A glycine just past the end of a helix marks this site on an XRE family transcriptional regulator from the Rhizobium/Agrobacterium group. Having no side chain, it leaves its backbone open to an approaching binder, here a nanobody.

Target: MSKSLSSAEHEQLIRMITRKRHAAGYTQEYVSKAIGQHQSYMAKLETGQRRLDVVEYIAISKVIGFDPAAELQVLATQFDLASFRG

Starting nanobody: QVQLQESGGGLVQPGGSLRLSCAASGSISSILAMGWYRQAPGKQREPVAISNDEGITKYAEPVKGRFTISRDNAQNKVYLQMNSLKPEDTAVYYCWLGREGSDEFSWGQGTQVTVSS

Here is the predicted structure of the unmutated complex.
Amino acid sequence: MSKSLSSAEHEQLIRMITRKRHAAGYTQEYVSKAIGQHQSYMAKLETGQRRLDVVEYIAISKVIGFDPAAELQVLATQFDLASFRG
Amino acid sequence: QVQLQESGGGLVQPGGSLRLSCAASGSISSILAMGWYRQAPGKQREPVAISNDEGITKYAEPVKGRFTISRDNAQNKVYLQMNSLKPEDTAVYYCWLGREGSDEFSWGQGTQVTVSS
């Protein structure tokens, strides 16, 4: 299991995505299908059961409708390398 | 746990109006958005209107200019005013709510709207 999947930093990424999805009014199933994934994809992602690569992140941002670069910059400024390393 | 109860559905003639109501009860702090979806017979459930915590409202294209969403944040209610109703608006209308700390929307049981002469 990847160390990043269990990190507070991964949780922050997922929390941001969940907030954007809710604010846009899209169900998990809708977003999953819109990016060509199985209907459970977003549910697994949002419960911390799978990792998210950069390409998947960008695809999700296009479906939900947020600026992926701007949100990534916010996450990067909050990133705590010492906490992430453990 | 959050419970949602819709009301205001019914049978109406084309061109008529209805106002749907949805009351949220239970643990309802930190609401990010509330809104309405609908599901017509044989079709997928589709979004109708959303009101989010930034004060932004959005409408599905088929209902723009005819439907208006509004909220009573003090009572945790959301309304959908539906004017100039058409037969294609016939569906079960579901209230929904998204809140912080939850990965799933909360859904009401739905209220039937039938537009028929």
């Amino acid at each position: 299991m990847s160390k990043s999947l269990s990190s507070a930093e991964h949780e922050q990424l997922i929390r941001m995505i969940t907030r954007k999805r809710h604010a846009a009014g899209y169900t998990q199933e809708y977003v999953s299908k819109a990016i060509g994934q199985h209907q459970s994809y977003m549910a697994k992602l949002e419960t911390g059961q799978r990792r998210l690569d950069v390409v998947e992140y960008i695809a999700i941002s296009k479906v939900i409708g947020f600026d992926p670069a701007a949100e990534l910059q916010v996450l990067a400024t909050q990133f705590d390398l010492a906490s992430f390393r453990g | 746990q959050v419970q949602l109860q819709e009301s205001g559905g019914g049978l109406v003639q084309p061109g008529g109006s209805l106002r749907l109501s949805c009351a949220a009860s239970g643990s309802i702090s930190s609401i990010l958005a509330m809104g309405w979806y609908r599901q017509a017979p044989g079709k997928q459930r589709e979004p109708v209107a959303i009101s989010n915590d930034e004060g932004i409202t959005k409408y599905a294209e088929p209902v723009k200019g005819r439907f208006t969403i509004s909220r009573d944040n003090a009572q945790n209610k959301v309304y959908l005013q539906m004017n100039s109703l058409k037969p294609e608006d016939t569906a079960v209308y579901y209230c929904w709510l998204g809140r912080e700390g939850s990965d799933e929307f909360s859904w009401g049981q739905g209220t039937q709207v039938t537009v028929s002469s």

Residues are numbered sequentially along each chain, not by an antibody scheme. All structures, and all verdicts on whether binding rose, fell or held, were computed rather than measured.

## Step 1: I50L

The nanobody's Ile50, in CDR2, rested against target Ala24. With leucine there, the modelled interface improved, and I50L was kept. Leu50 still touched Ala24, while binder Lys58 gained a hydrogen bond to that alanine's backbone, Glu100 settled against target Arg19, and Asp103 bonded through its backbone to target His22. Moving the side chain's branch point may have let the surfaces sit closer.

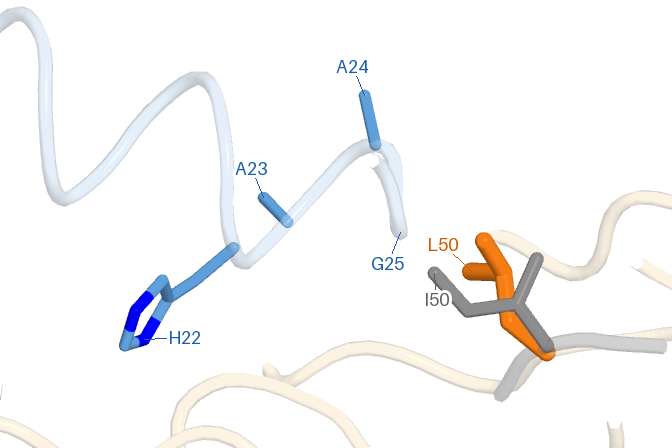
I50L beside target His22, Ala23, Ala24 and Gly25, with the old side chain gray, the new one orange and the target blue. These views use one predicted model apiece and draw its polar contacts as dashes; a bond that most other predictions lack is treated as absent in the text.

## Step 2: E100D

In CDR3, Glu100 lay along target Arg19 and formed a salt bridge with it. Shortening it to aspartate left the prediction essentially unchanged, so glutamate stayed. Asp100 retained those contacts and also paired with target Arg15, suggesting that either acid suited this basic patch.

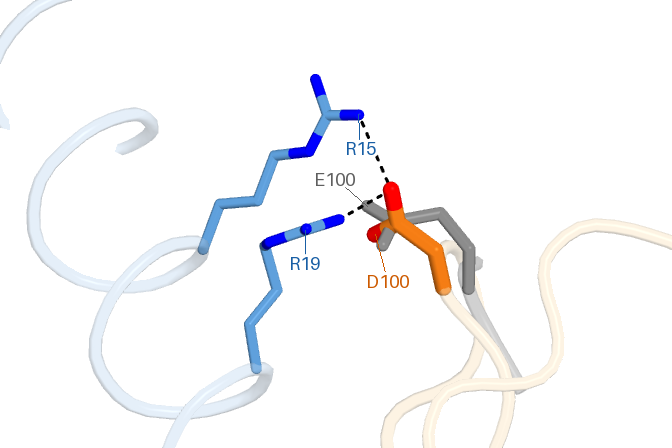
E100D with target Arg15 and Arg19.

## Step 3: N52G

Asn52 of CDR2 touched target Ala23 and hydrogen-bonded to its backbone. The glycine variant came out far behind in the prediction. Gly52 made no lasting contact with the target. Losing an amide that could satisfy an exposed backbone group was the likely cost, perhaps compounded by a floppier loop.

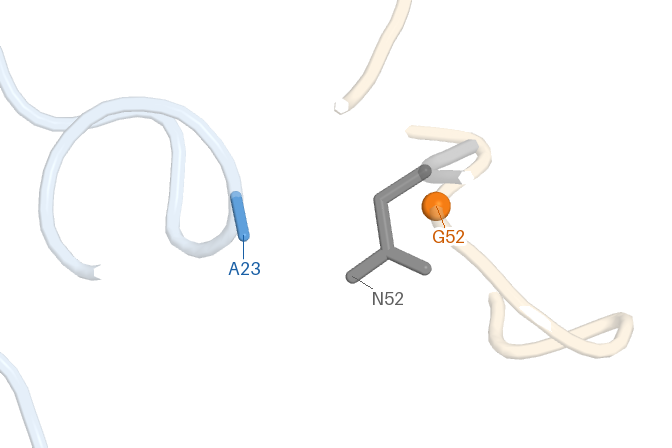
N52G with target Ala23.

## Step 4: L32I

CDR1's Leu32 leaned on target Arg19 and His22. Isoleucine came out ahead in the prediction and joined Leu50 in the best design so far. Ile32 kept those neighbours and reached target Ala23 too. Binder Asp53 gained a salt bridge to Arg19, while Glu100 kept its own but no longer lay along the arginine. The earlier branch of isoleucine probably fitted the helix surface better.

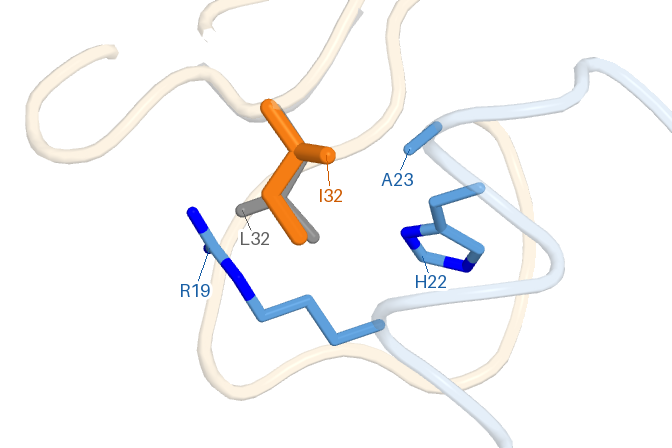
L32I with target Arg19, His22 and Ala23.

## Step 5: L50M

This substitution put methionine in place of Leu50, the binder's contact with target Ala24. The modelled interface deteriorated, and leucine remained. Met50 touched the same alanine, so the contacts did not explain the drop. As with isoleucine, shape may have mattered more than hydrophobicity alone.

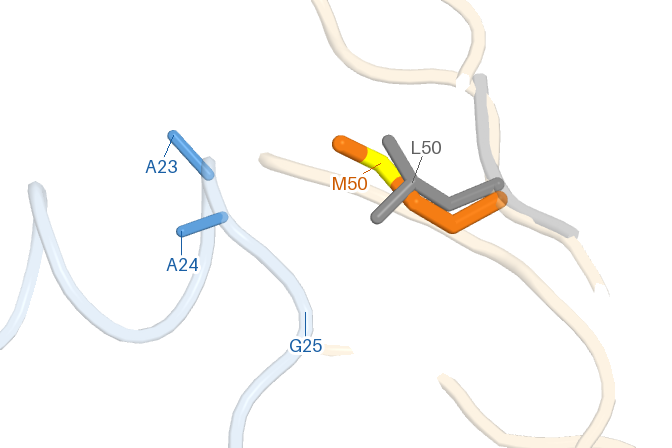
L50M with target Ala23, Ala24 and Gly25.

## Step 6: S102N

Ser102 in CDR3 only grazed target Thr18 and His22. Asparagine made no real difference to the prediction and was not adopted. Asn102 bonded to His22 through its backbone, which needs no particular side chain. Next door, binder Asp103 lost its bond to target Gln28 and sat near the similarly charged target Glu46, possibly cancelling any gain.

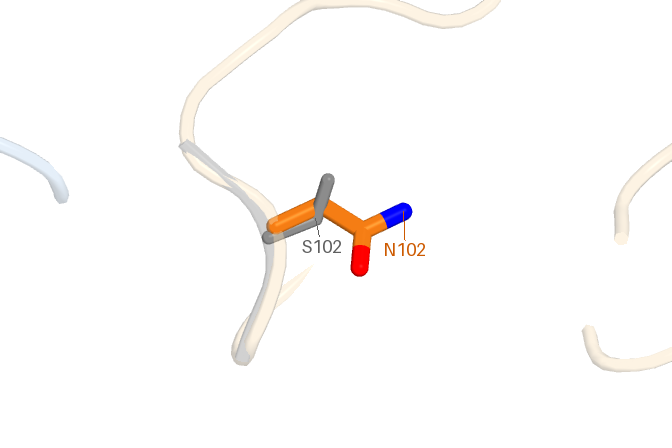
S102N, with no target residue close enough to be drawn.

## Step 7: F105D

The ring of Phe105, in CDR3, spread over target His22, Gly25, Tyr26 and Thr27. With aspartate in its place, the modelled interface deteriorated sharply. Asp105 formed a salt bridge with target Arg21 and a hydrogen bond to His22, but these apparently could not replace the ring's broad cover. A charge is also costly to strip of water.

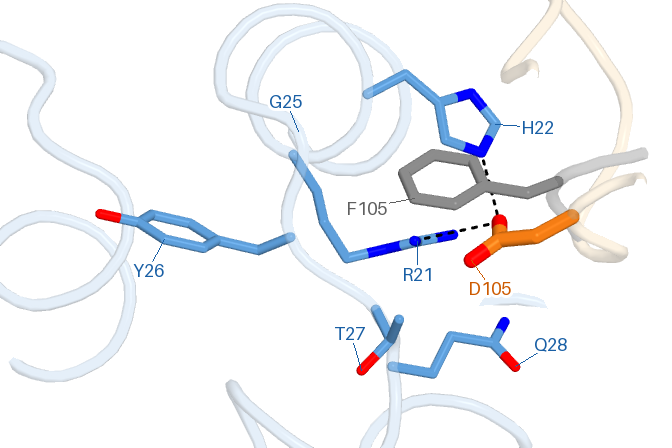
F105D with target Arg21, His22, Gly25, Tyr26, Thr27 and Gln28.

## Step 8: F105L

Leucine was next to replace Phe105 over the target's His22 and the following loop. The prediction held level, and phenylalanine stayed. Leu105 covered just His22 and Gly25. Elsewhere, gains including a salt bridge from binder Glu54 to target Lys20 accompanied losses at Tyr37 and Lys58 of the binder. A nonpolar side chain seemed sufficient, even without a ring.

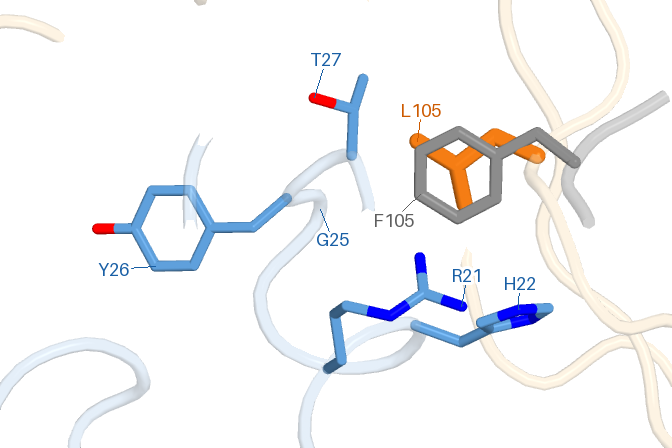
F105L with target Arg21, His22, Gly25, Tyr26 and Thr27.

## Step 9: G98S

CDR3's Gly98 lay at the very edge of contact with target His22. Serine came out behind in the prediction. Ser98 pressed against the histidine, so added contact brought no benefit. The space may have been too tight, or the loop may have needed a backbone shape that glycine adopts more easily.

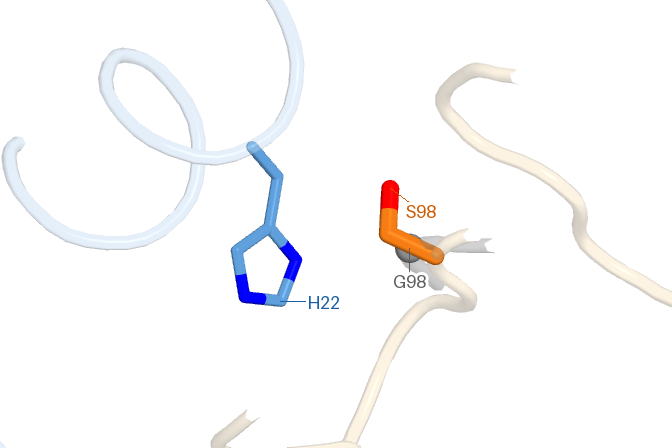
G98S with target His22.

## Step 10: D103L

Binder Asp103 made backbone hydrogen bonds with target Arg21, His22 and Gln28. Swapping in leucine moved the design neither ahead nor behind, and it was not kept. Leu103 preserved the bonds to Arg21 and His22 and rested on target Glu46 and Thr47. The main chain appeared to do the important work.

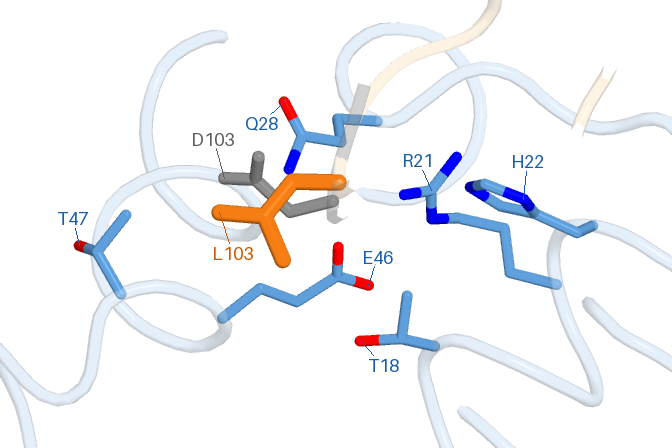
D103L with target Thr18, Arg21, His22, Gln28, Glu46 and Thr47.

## Step 11: F105W

Tryptophan enlarged the Phe105 ring that covered target His22 and Gly25 through Thr27. The modelled interface was about as good as before, so phenylalanine remained. Trp105 covered the same residues and hydrogen-bonded to His22, while binder Asp103 lost its bond to that histidine. There seemed to be room for more bulk, but no reward for it.

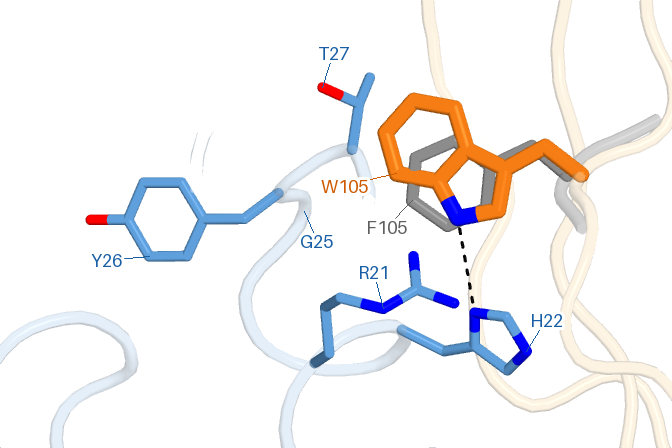
F105W with target Arg21, His22, Gly25, Tyr26 and Thr27.

## Step 12: F105H

Histidine placed a smaller, more polar ring where Phe105 met the target's helix end and loop. This design fell behind in the prediction. His105 touched target His22, Gly25 and Tyr26 and bonded to the Tyr26 backbone, but missed Thr27. Since leucine had been tolerated with even less reach, polarity was the likelier problem.

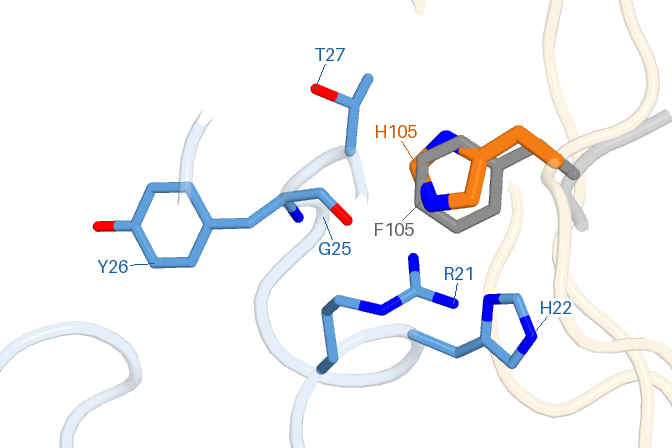
F105H with target Arg21, His22, Gly25, Tyr26 and Thr27.

## Step 13: S102R

Binder Ser102, which just brushed target Thr18 and His22, became arginine. Predicted binding stayed about the same, and serine was retained. Like asparagine, Arg102 bonded to His22 only through its backbone, so the side chain probably pointed into solvent.

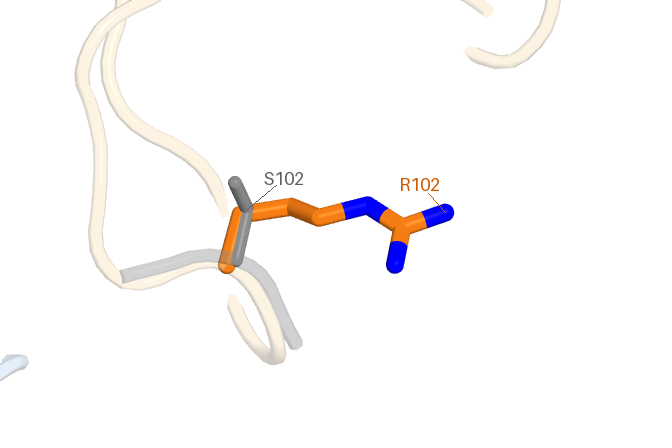
S102R, with no target residue near enough to be drawn.

## Step 14: D103R

This substitution reversed the charge of Asp103, whose backbone bonded to target Arg21, His22 and Gln28. The modelled interface neither improved nor deteriorated, leaving aspartate in place. Arg103 kept the bonds to Arg21 and His22, lay against target Glu46 and Thr47, and bonded to the Glu46 backbone. Acidic, nonpolar and basic residues had now fared alike, again pointing to the main chain.

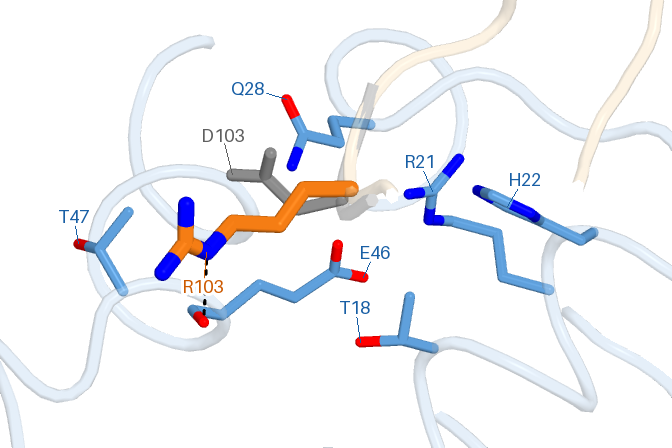
D103R with target Thr18, Arg21, His22, Gln28, Glu46 and Thr47.

## Step 15: F105K

Lysine brought a positive charge to the spot where Phe105 covered target His22, Gly25, Tyr26 and Thr27. The design came out far behind in the prediction. Its placement on the target was too uncertain for contacts to be read. Plausibly the charge suited this patch poorly, especially with target Arg21 nearby.

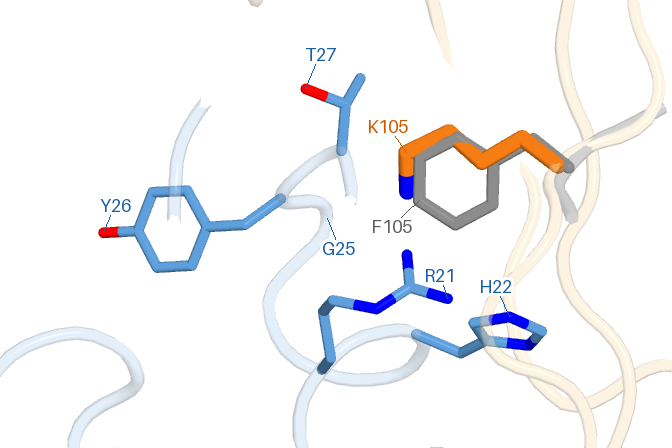
F105K laid onto the earlier design's pose, with target Arg21, His22, Gly25, Tyr26 and Thr27.

## Step 16: F105E

Glutamate took over from Phe105 on the same stretch, from target His22 to Thr27. The modelled interface deteriorated, though less than with aspartate. Glu105 formed a salt bridge with target Arg21 and touched Thr27. Its longer chain may have preserved a little nonpolar contact, but charge pairing again seemed a poor trade for the ring.

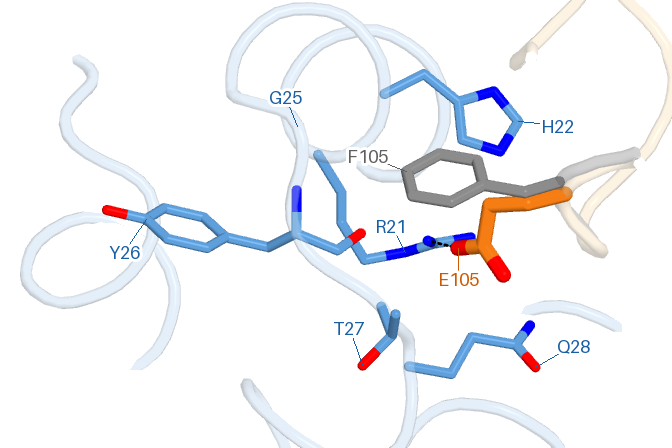
F105E with target Arg21, His22, Gly25, Tyr26, Thr27 and Gln28.

## What the target wants

The best design overall carried I50L and L32I. It came out far ahead of the start in the prediction, with a moderately confident interface.

Final nanobody: QVQLQESGGGLVQPGGSLRLSCAASGSISSIIAMGWYRQAPGKQREPVALSNDEGITKYAEPVKGRFTISRDNAQNKVYLQMNSLKPEDTAVYYCWLGREGSDEFSWGQGTQVTVSS

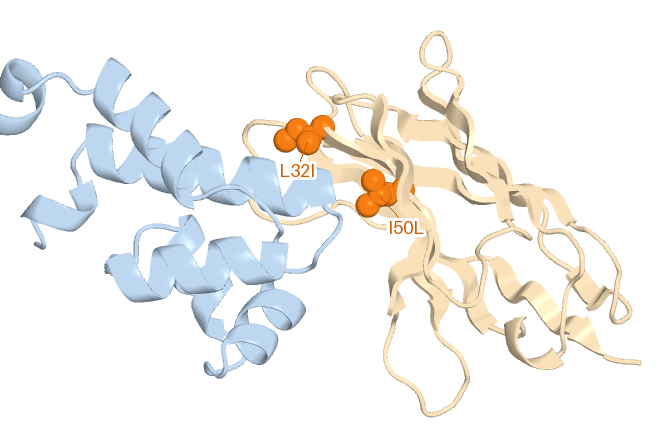
The final complex, with the target pale blue, the binder pale orange and the side chains that differ from the start as orange spheres.

The predictions favored a nonpolar cover over the target's helix end and loop. At binder position 105, phenylalanine, leucine and tryptophan all served. Ile32 was preferred against target Arg19, His22 and Ala23, and Leu50 against Ala24. Binder Trp96 and Trp107, never varied, covered target Gly25 and Thr27.

Polar contacts ringed this patch. Binder Asn52, Lys58 and Tyr37 bonded to the backbones of target Ala23, Ala24 and Gly25, respectively, though only Asn52 was tested. Binder Asp53 and Glu100 paired with target Arg19, and either acid worked at 100. Position 103 contributed mainly through its backbone and, like 102, tolerated very different side chains.

In the binder, the predictions argued against charge or histidine at 105, glycine at 52, methionine at 50 and serine in place of Gly98. They favored a close nonpolar fit over new salt bridges made at its expense.